# A nanobody against Pantoea DNA polymerase V

The target is DNA polymerase V from Pantoea, possibly a single domain of it: MLRECEKEVAFRNAIRRDAKGRCTVMTVDFVQELAKLNWHFTLKEANRWVEIYICTFRDVSTKEGEERTFQVFSPSGSV

The starting nanobody, numbered sequentially along its chain, is: QVQLQESGGGLVQAGGSLRLSCAGSGRTSSIFQVAWFRQAPGKEREFVSSIDFRRNEIVYRDSVKGRFTIARDNAANAVYLQMNSLKPEDTAVYYCAAFDLRYLREYWGQGTQVTVSS

Here is the predicted structure of the unmutated complex.
Amino acid sequence: MLRECEKEVAFRNAIRRDAKGRCTVMTVDFVQELAKLNWHFTLKEANRWVEIYICTFRDVSTKEGEERTFQVFSPSGSV
Amino acid sequence: QVQLQESGGGLVQAGGSLRLSCAGSGRTSSIFQVAWFRQAPGKEREFVSSIDFRRNEIVYRDSVKGRFTIARDNAANAVYLQMNSLKPEDTAVYYCAAFDLRYLREYWGQGTQVTVSS
Repeated sequence: MLRECEKEVAFRNAIRRDAKGRCTVMTVDFVQELAKLNWHFTLKEANRWVEIYICTFRDVSTKEGEERTFQVFSPSGSV
Repeated sequence: QVQLQESGGGLVQAGGSLRLSCAGSGRTSSIFQVAWFRQAPGKEREFVSSIDFRRNEIVYRDSVKGRFTIARDNAANAVYLQMNSLKPEDTAVYYCAAFDLRYLREYWGQGTQVTVSS
């Protein structure tokens, strides 16, 4: 598996469904999953990676800071 | 493309039971998580329950814990919601949603009506 695919694997392993049923990734969890694959990202680097490469999630954080929460967004019209 | 079809809705008296089914078709091999939502007239859609196939985690909305059970049938490529001790406030259109891990997106069914009379 290519090394860039490992970052995608870490992102997928960090996906959770919260108590409101939202599919989310918390940056703290993503950094932990990256570290399991020997990728040692800061929170800032992890947030930037998500913003650049993951087009189906949006930042929905309620607090300021680098510990972000990203949520999958639904296409309009069919839901 | 993934298509979801809910079934098993209907009219039932309070205290009764229904079993909803969410059947998937198309490219379902990357679906790792299924959730049930419901929407009553004039209200916002709300989460009911979810099952995560990777973590073997099940979540319930507090108001349905102990009454509803979500389960996967791998052979049928389906997820079920067993609804017991139904109450009039459970009346809603019930939707299933599946999260596709490959495309990182969510697919929704068209819904099935559940009506609980007092």

All structures and outcomes described here are predictions from a structural model, and none has been verified by measurement.

## The CDR2 and CDR3 loops

The first mutant changes R to I at position 54, in CDR2, and its predicted binding is worse than that of the template, the best design at any given point. Binder R54 hydrogen-bonds to target N13 and to the backbone of target R12. The mutant cannot be placed reliably on the target, plausibly because an isoleucine side chain has no donors for these bonds.

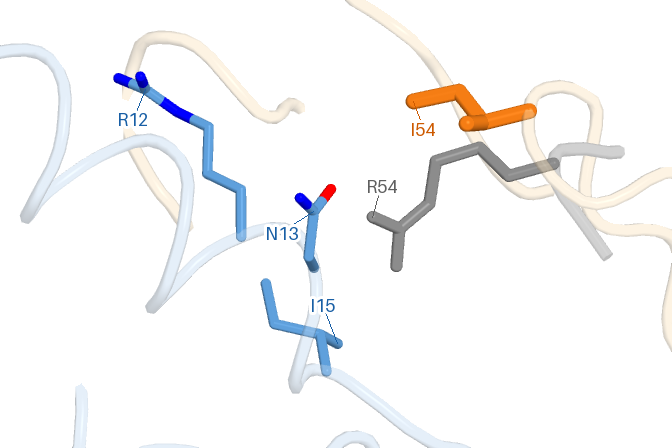
R to I at position 54 near target R12, N13 and I15, with the old side chain gray, the new one orange and target residues blue. Only one of the repeated predictions is pictured each time, with dashes for its possible hydrogen bonds; a bond that most other predictions lack is treated as absent in the text.

Should L to H at position 101 and L to T at position 104 be adopted, the target is expected to be held far more weakly. In CDR3, L101 packs against target R12 and L104 against target F11 and I54, while their backbones hydrogen-bond to target R12 and T56, respectively. With polar replacements, no dependable pose emerges. Lost hydrophobic packing is a likely cause, though the share of each mutation is unknown.

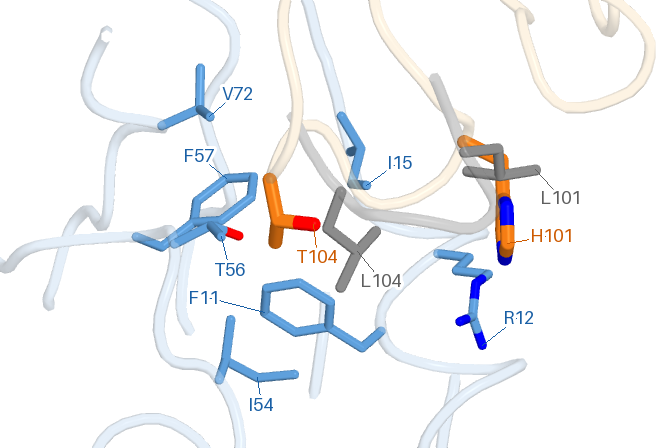
L to H at 101 and L to T at 104, overlaid on the template's pose, near target F11, R12, I54 and T56.

With Y to Q at position 103 and R to K at position 105, predicted binding resembles that of the template. Residue 103 only grazes target T56 before and after, and the light touch of residue 105 on target V72 extends to T56. Binder R54 comes near the like-charged target R16, at no evident net cost. These side chains seem peripheral, and the template is unchanged.

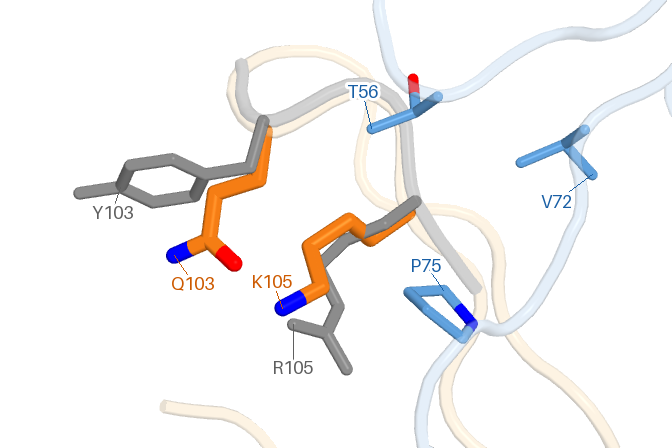
Y to Q at 103 and R to K at 105, with target T56, V72 and P75.

The mutant with S to R at position 50 is predicted to bind far worse. The small serine in CDR2 just brushes target R17, and with arginine the complex has no convincing arrangement. A long, positive side chain probably both crowds and repels R17.

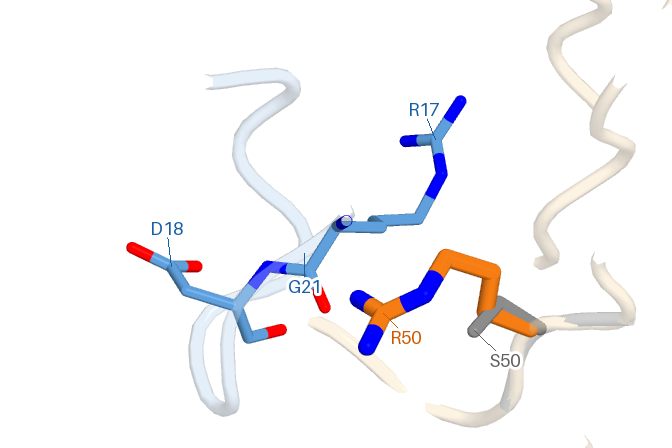
S to R at 50, overlaid on the template's pose, near target R17, D18 and G21.

As for R to W at position 54, the model has this mutant binding more loosely. The arginine's bonds to target R12 and N13 again give way to an uncertain pose. Tryptophan has a donor, but on a rigid ring, so this result and the isoleucine one suggest a need for a flexible, polar side chain.

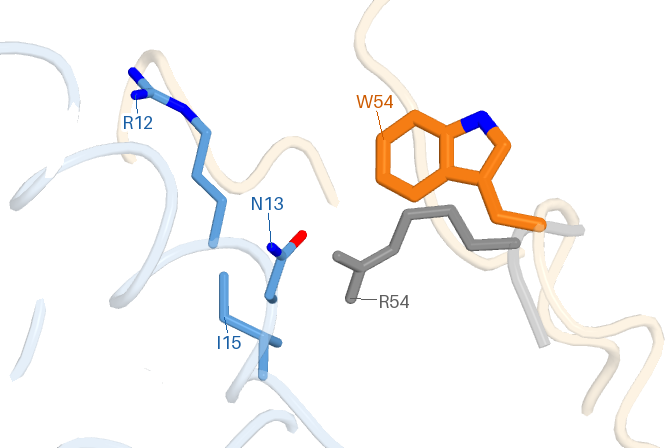
R to W at 54, overlaid on the template's pose, near target R12, N13 and I15.

## The surface facing target I15 and R17

If F to Y at position 32 and A to P at position 97 are tested together, the mutant should come out level with the template. In CDR1, F32 rests on target I15, whereas Y32 finds no lasting contact. Proline, like alanine, only skims target R17, and binder R105 now packs against target T56. Small losses and gains may cancel, and the pair is not carried forward.

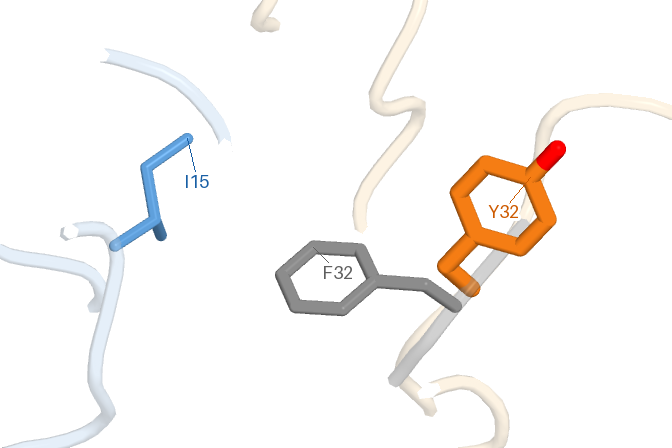
F to Y at 32, with target I15.

For A to Y at position 35, the prediction is far worse binding. This CDR1 alanine lies directly against target R17, and the tyrosine mutant has no reliable pose. The likely reason is steric: where a methyl group already reaches the target, there is little room for a ring.

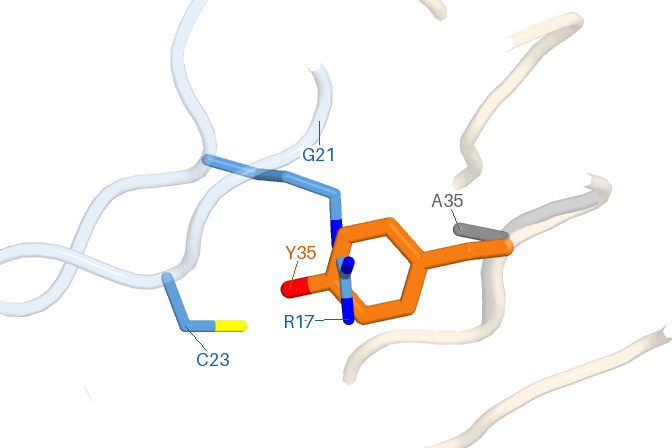
A to Y at 35, overlaid on the template's pose, near target R17, G21 and C23.

Should F to Y at position 32 be combined with F to L at position 99, the target is expected to be held more tightly. Y32 again lacks the phenylalanine's contact with target I15. In CDR3, F99 touches target I15, C23, F57 and V72, while L99 keeps I15 and C23. The contacts shrink, so they do not explain the gain. Leucine may fit this hydrophobic patch more comfortably, but neither mutation is tested alone. Both enter the template.

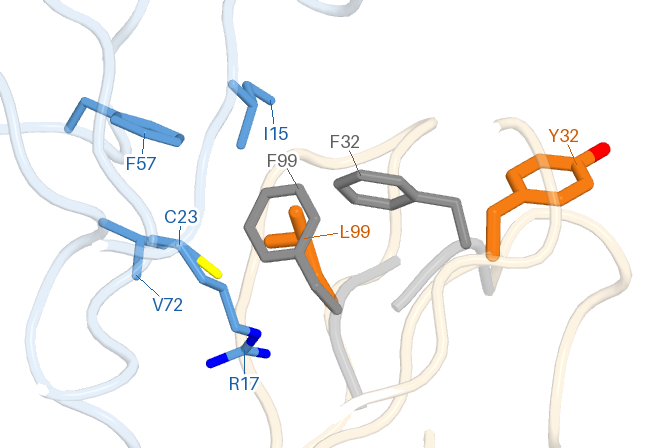
F to L at 99 and F to Y at 32, with target I15, R17, C23, F57 and V72.

With Q to D at position 33, predicted binding surpasses that of the template. The CDR1 glutamine packs against target R17 and hydrogen-bonds to it. Aspartate keeps the packing and forms a salt bridge, joining binder E106, which already pairs with the same arginine. Replacing a neutral partner with a complementary charge probably accounts for the gain, and D33 is carried forward.

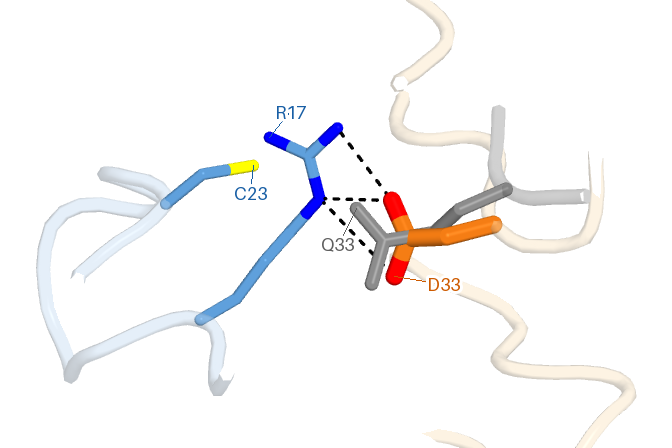
Q to D at 33, with target R17 and C23.

The mutant with D to V at position 33 and A to Y at position 35 is predicted to bind far worse. Both original residues contact target R17, and without them the model cannot settle on a pose. Valine cannot form the salt bridge, but tyrosine at 35 is already damaging alone, so this mutant says little about valine itself.

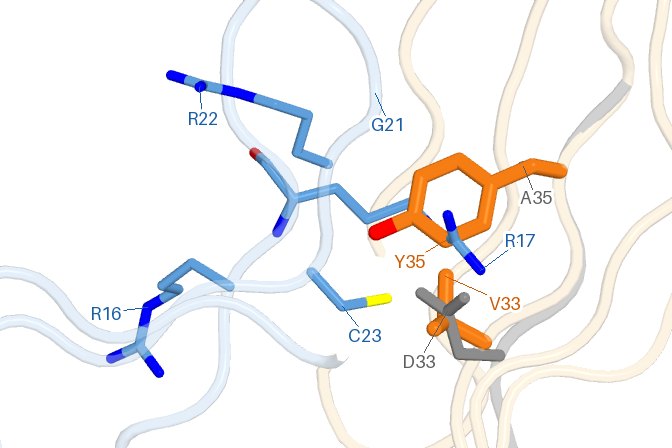
D to V at 33 and A to Y at 35, overlaid on the template's pose, near target R16, R17, G21 and C23.

Turning to Y to F at position 32 with D to W at position 33, modelled binding is much looser. Residue 32 has no stable contact in either form. W33 spreads over target I15, R16 and R17 but gives up the salt bridge. Binder R54 also loses its bond to the target R12 backbone, and binder R55 its packing on target R16. Although the mutations are not separated, broader packing seems a poor substitute for charge pairing.

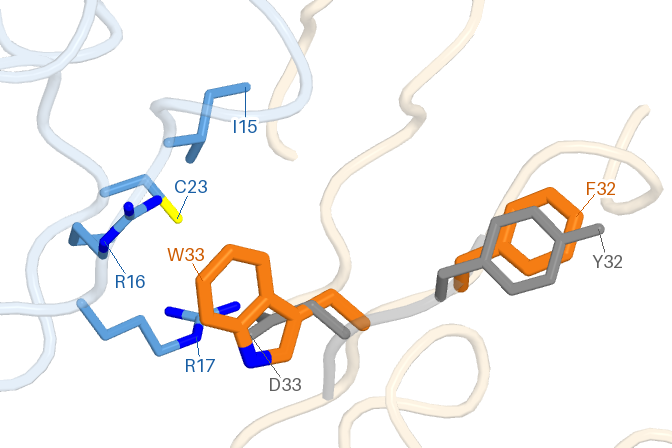
Y to F at 32 and D to W at 33, with target I15, R16, R17 and C23.

## CDR2 and the neighbours of target R17

If I to L at position 58 is tested, it should finish level with the template. Neither side chain at this CDR2 position makes sustained contact with the target, and the two are alike in size and hydrophobicity. The template keeps I58.

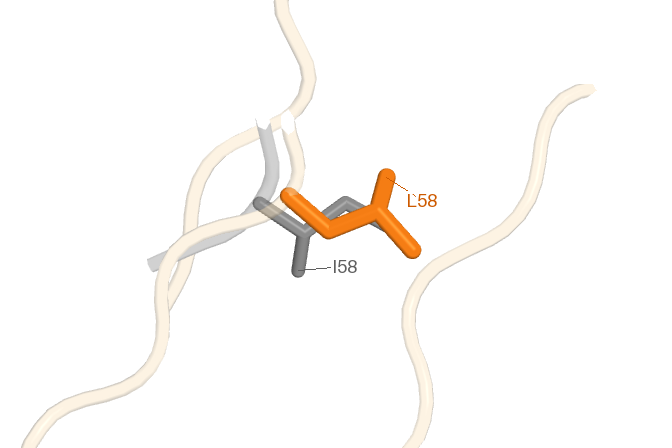
I to L at 58, with no target residue close enough to be drawn.

For D to Q at position 33 together with A to Y at position 97, the predicted result is far worse binding. The template's salt bridge and its light A97 contact, both with target R17, give way to an undefined pose. An earlier template differs from this mutant only in having A97, and it docks well with Q33. That implicates the tyrosine, which probably crowds R17 where the compact proline does not.

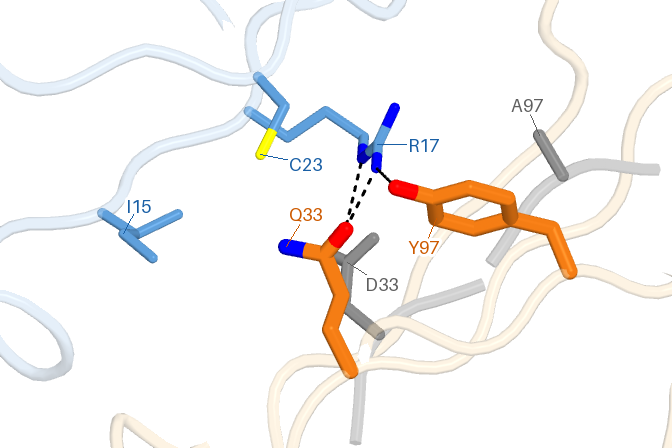
D to Q at 33 and A to Y at 97, with target I15, R17 and C23.

Should D to E at position 52 be adopted, the model expects the target to be held more tightly. Neither acid in CDR2 touches the target consistently, but the surrounding contacts shift. Binder Y32 now packs against target I15 and hydrogen-bonds to its backbone, and binder L101 gains packing on target R12. Meanwhile, binder R54 releases the target R12 backbone, and binder R55 loses its bond to the target I15 backbone and its packing on R16. The longer side chain may act indirectly, by reseating the loops. E52 joins the template.

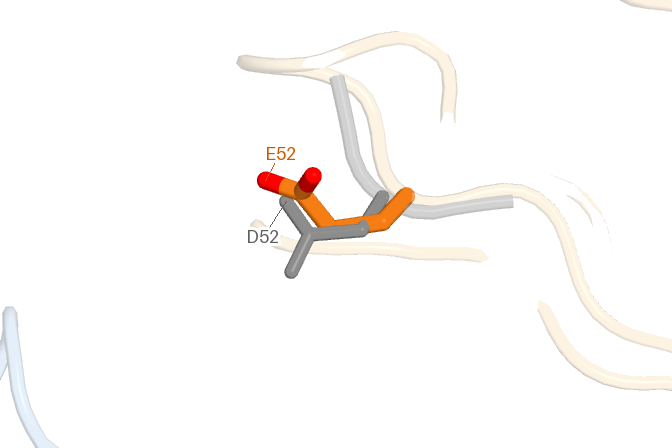
D to E at 52, with no target residue close enough to be drawn.

With A to Y at position 35 on this template, predicted binding trails far behind. The alanine's close contact with target R17 is once more replaced by an unreliable pose. The mutations adopted since the first attempt have apparently made no room for a ring.

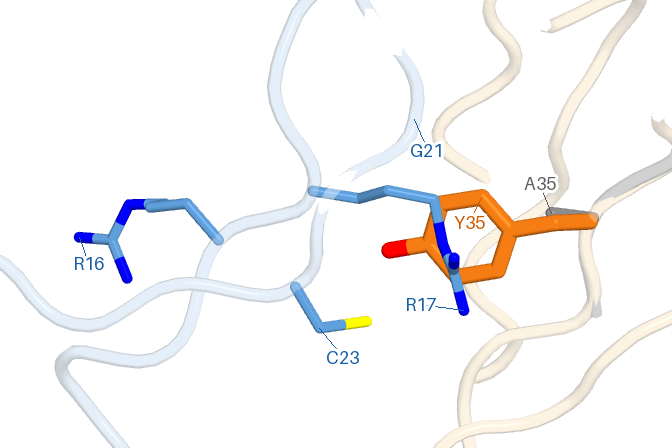
A to Y at 35, overlaid on the template's pose, near target R16, R17, G21 and C23.

## The CDR3 contacts and position 33

The mutant with L to Y at position 104 and E to V at position 106 is predicted to bind worse. Y104 keeps the leucine's contacts with target F11, I54 and T56, adds packing on target R12 and F57, and hydrogen-bonds to R12. V106 still touches target V72 but cannot make the glutamate's salt bridge to target R17.

Elsewhere, binder F47 gains target R17 and A19, and binder W108 bonds to target S74, while binder F37, L99 and R105 lose their packing on target G21, C23 and T56, respectively. The missing salt bridge may outweigh the additions, or the tyrosine may shift the whole binder. This pair cannot distinguish the two.

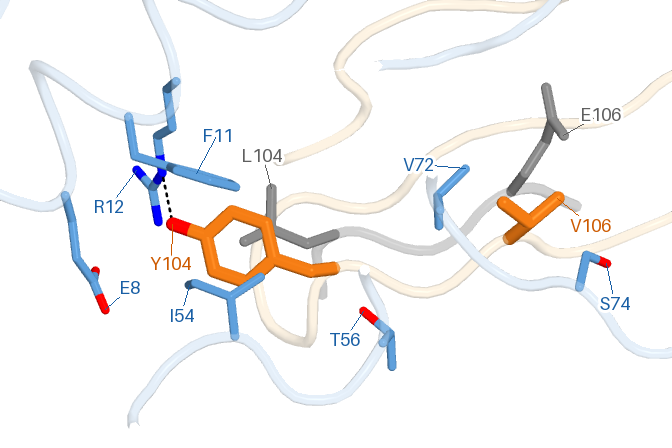
L to Y at 104 and E to V at 106, with target F11, R12, I54, T56 and V72.

As for L to V at position 104, the computed grip on the target is far looser. Valine touches target F57 but loses the packing on target F11 and I54 and the backbone bond to T56. Although binder F47 gains target A19, binder L99 lets go of target I15 and binder L101 of target R12. Hydrophobicity alone seems insufficient: the shorter, beta-branched side chain probably cannot anchor the loop as leucine does.

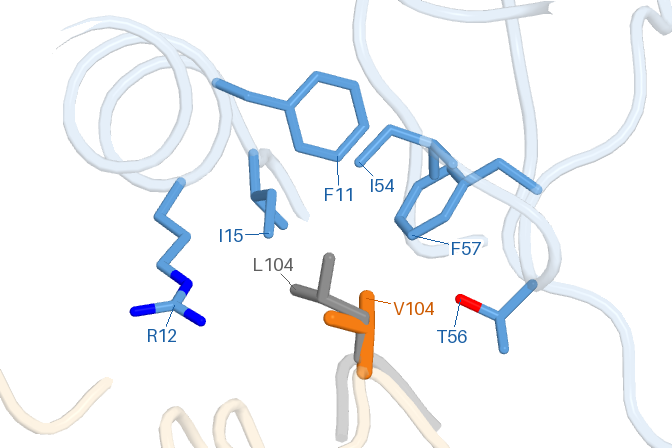
L to V at 104, with target F11, R12, I54, T56 and F57.

If L to E at position 101 is tested, it should come out far behind the template. Glutamate still lies against target R12, but no salt bridge forms and the backbone hydrogen bond disappears. Binder L104 picks up target F57, while binder R105 loses target T56. This position probably suits the nonpolar stem of R12, so an acid pays for shedding water without gaining a charged partner.

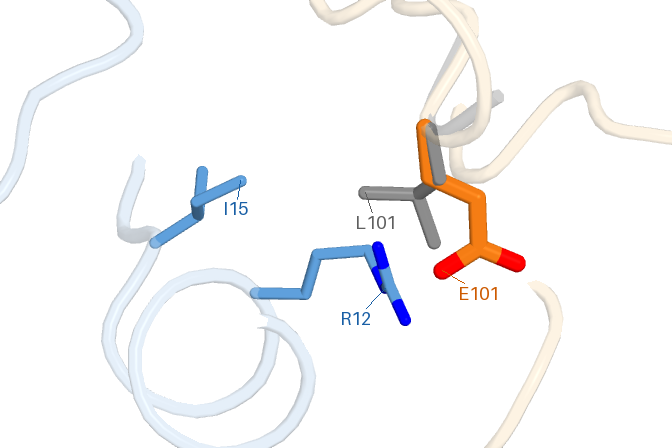
L to E at 101, with target R12 and I15.

For D to M at position 33, the prediction is far worse binding. Aspartate packs against target R17 and pairs with its charge, whereas the methionine mutant has no trustworthy pose. With the glutamine, valine and tryptophan mutants, this suggests that the site prefers an acid, accepts a neutral hydrogen-bonding group and disfavors nonpolar side chains.

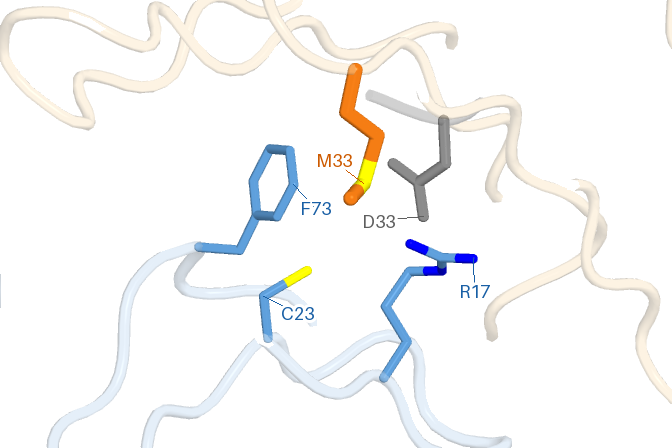
D to M at 33, with target R17, C23 and F73.

## The interface as a whole

The best design combines F to Y at position 32, Q to D at position 33, D to E at position 52 and F to L at position 99. It has a confidently modelled interface and is predicted to bind far better than the starting nanobody.

Its sequence is: QVQLQESGGGLVQAGGSLRLSCAGSGRTSSIYDVAWFRQAPGKEREFVSSIEFRRNEIVYRDSVKGRFTIARDNAANAVYLQMNSLKPEDTAVYYCAALDLRYLREYWGQGTQVTVSS

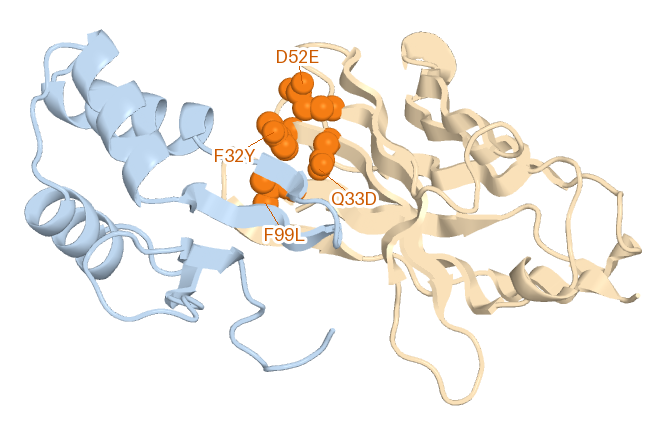
The final complex, with the target pale blue, the binder pale orange and the side chains that differ from the start as orange spheres.

The predictions favor a binder that meets target R17 with acids, D33 and E106, and leaves it room with compact residues at 35, 50 and 97. They also favor leucines in CDR3: L99 on target I15, C23 and V72, L101 against target R12, and L104 on target F11 and I54. The backbones of the last two hydrogen-bond to target R12 and T56. The evidence for L99 and E106 comes only from paired mutations.

In CDR2, the model prefers arginine at 54, bonded to target N13, and glutamate at 52, which appears to help Y32 engage target I15. Framework residues F37, F47, R45 and W108 complete the interface against target K20, G21 and V79, but are untested. Positions 58, 103 and 105 tolerate the substitutions tried.

The predictions argue against bulk or positive charge beside target R17, nonpolar residues at 33 or 54, an acid at 101, and a shortened side chain at 104. On this target, they favor side chains matched in size and charge to their site over those that simply touch more of it.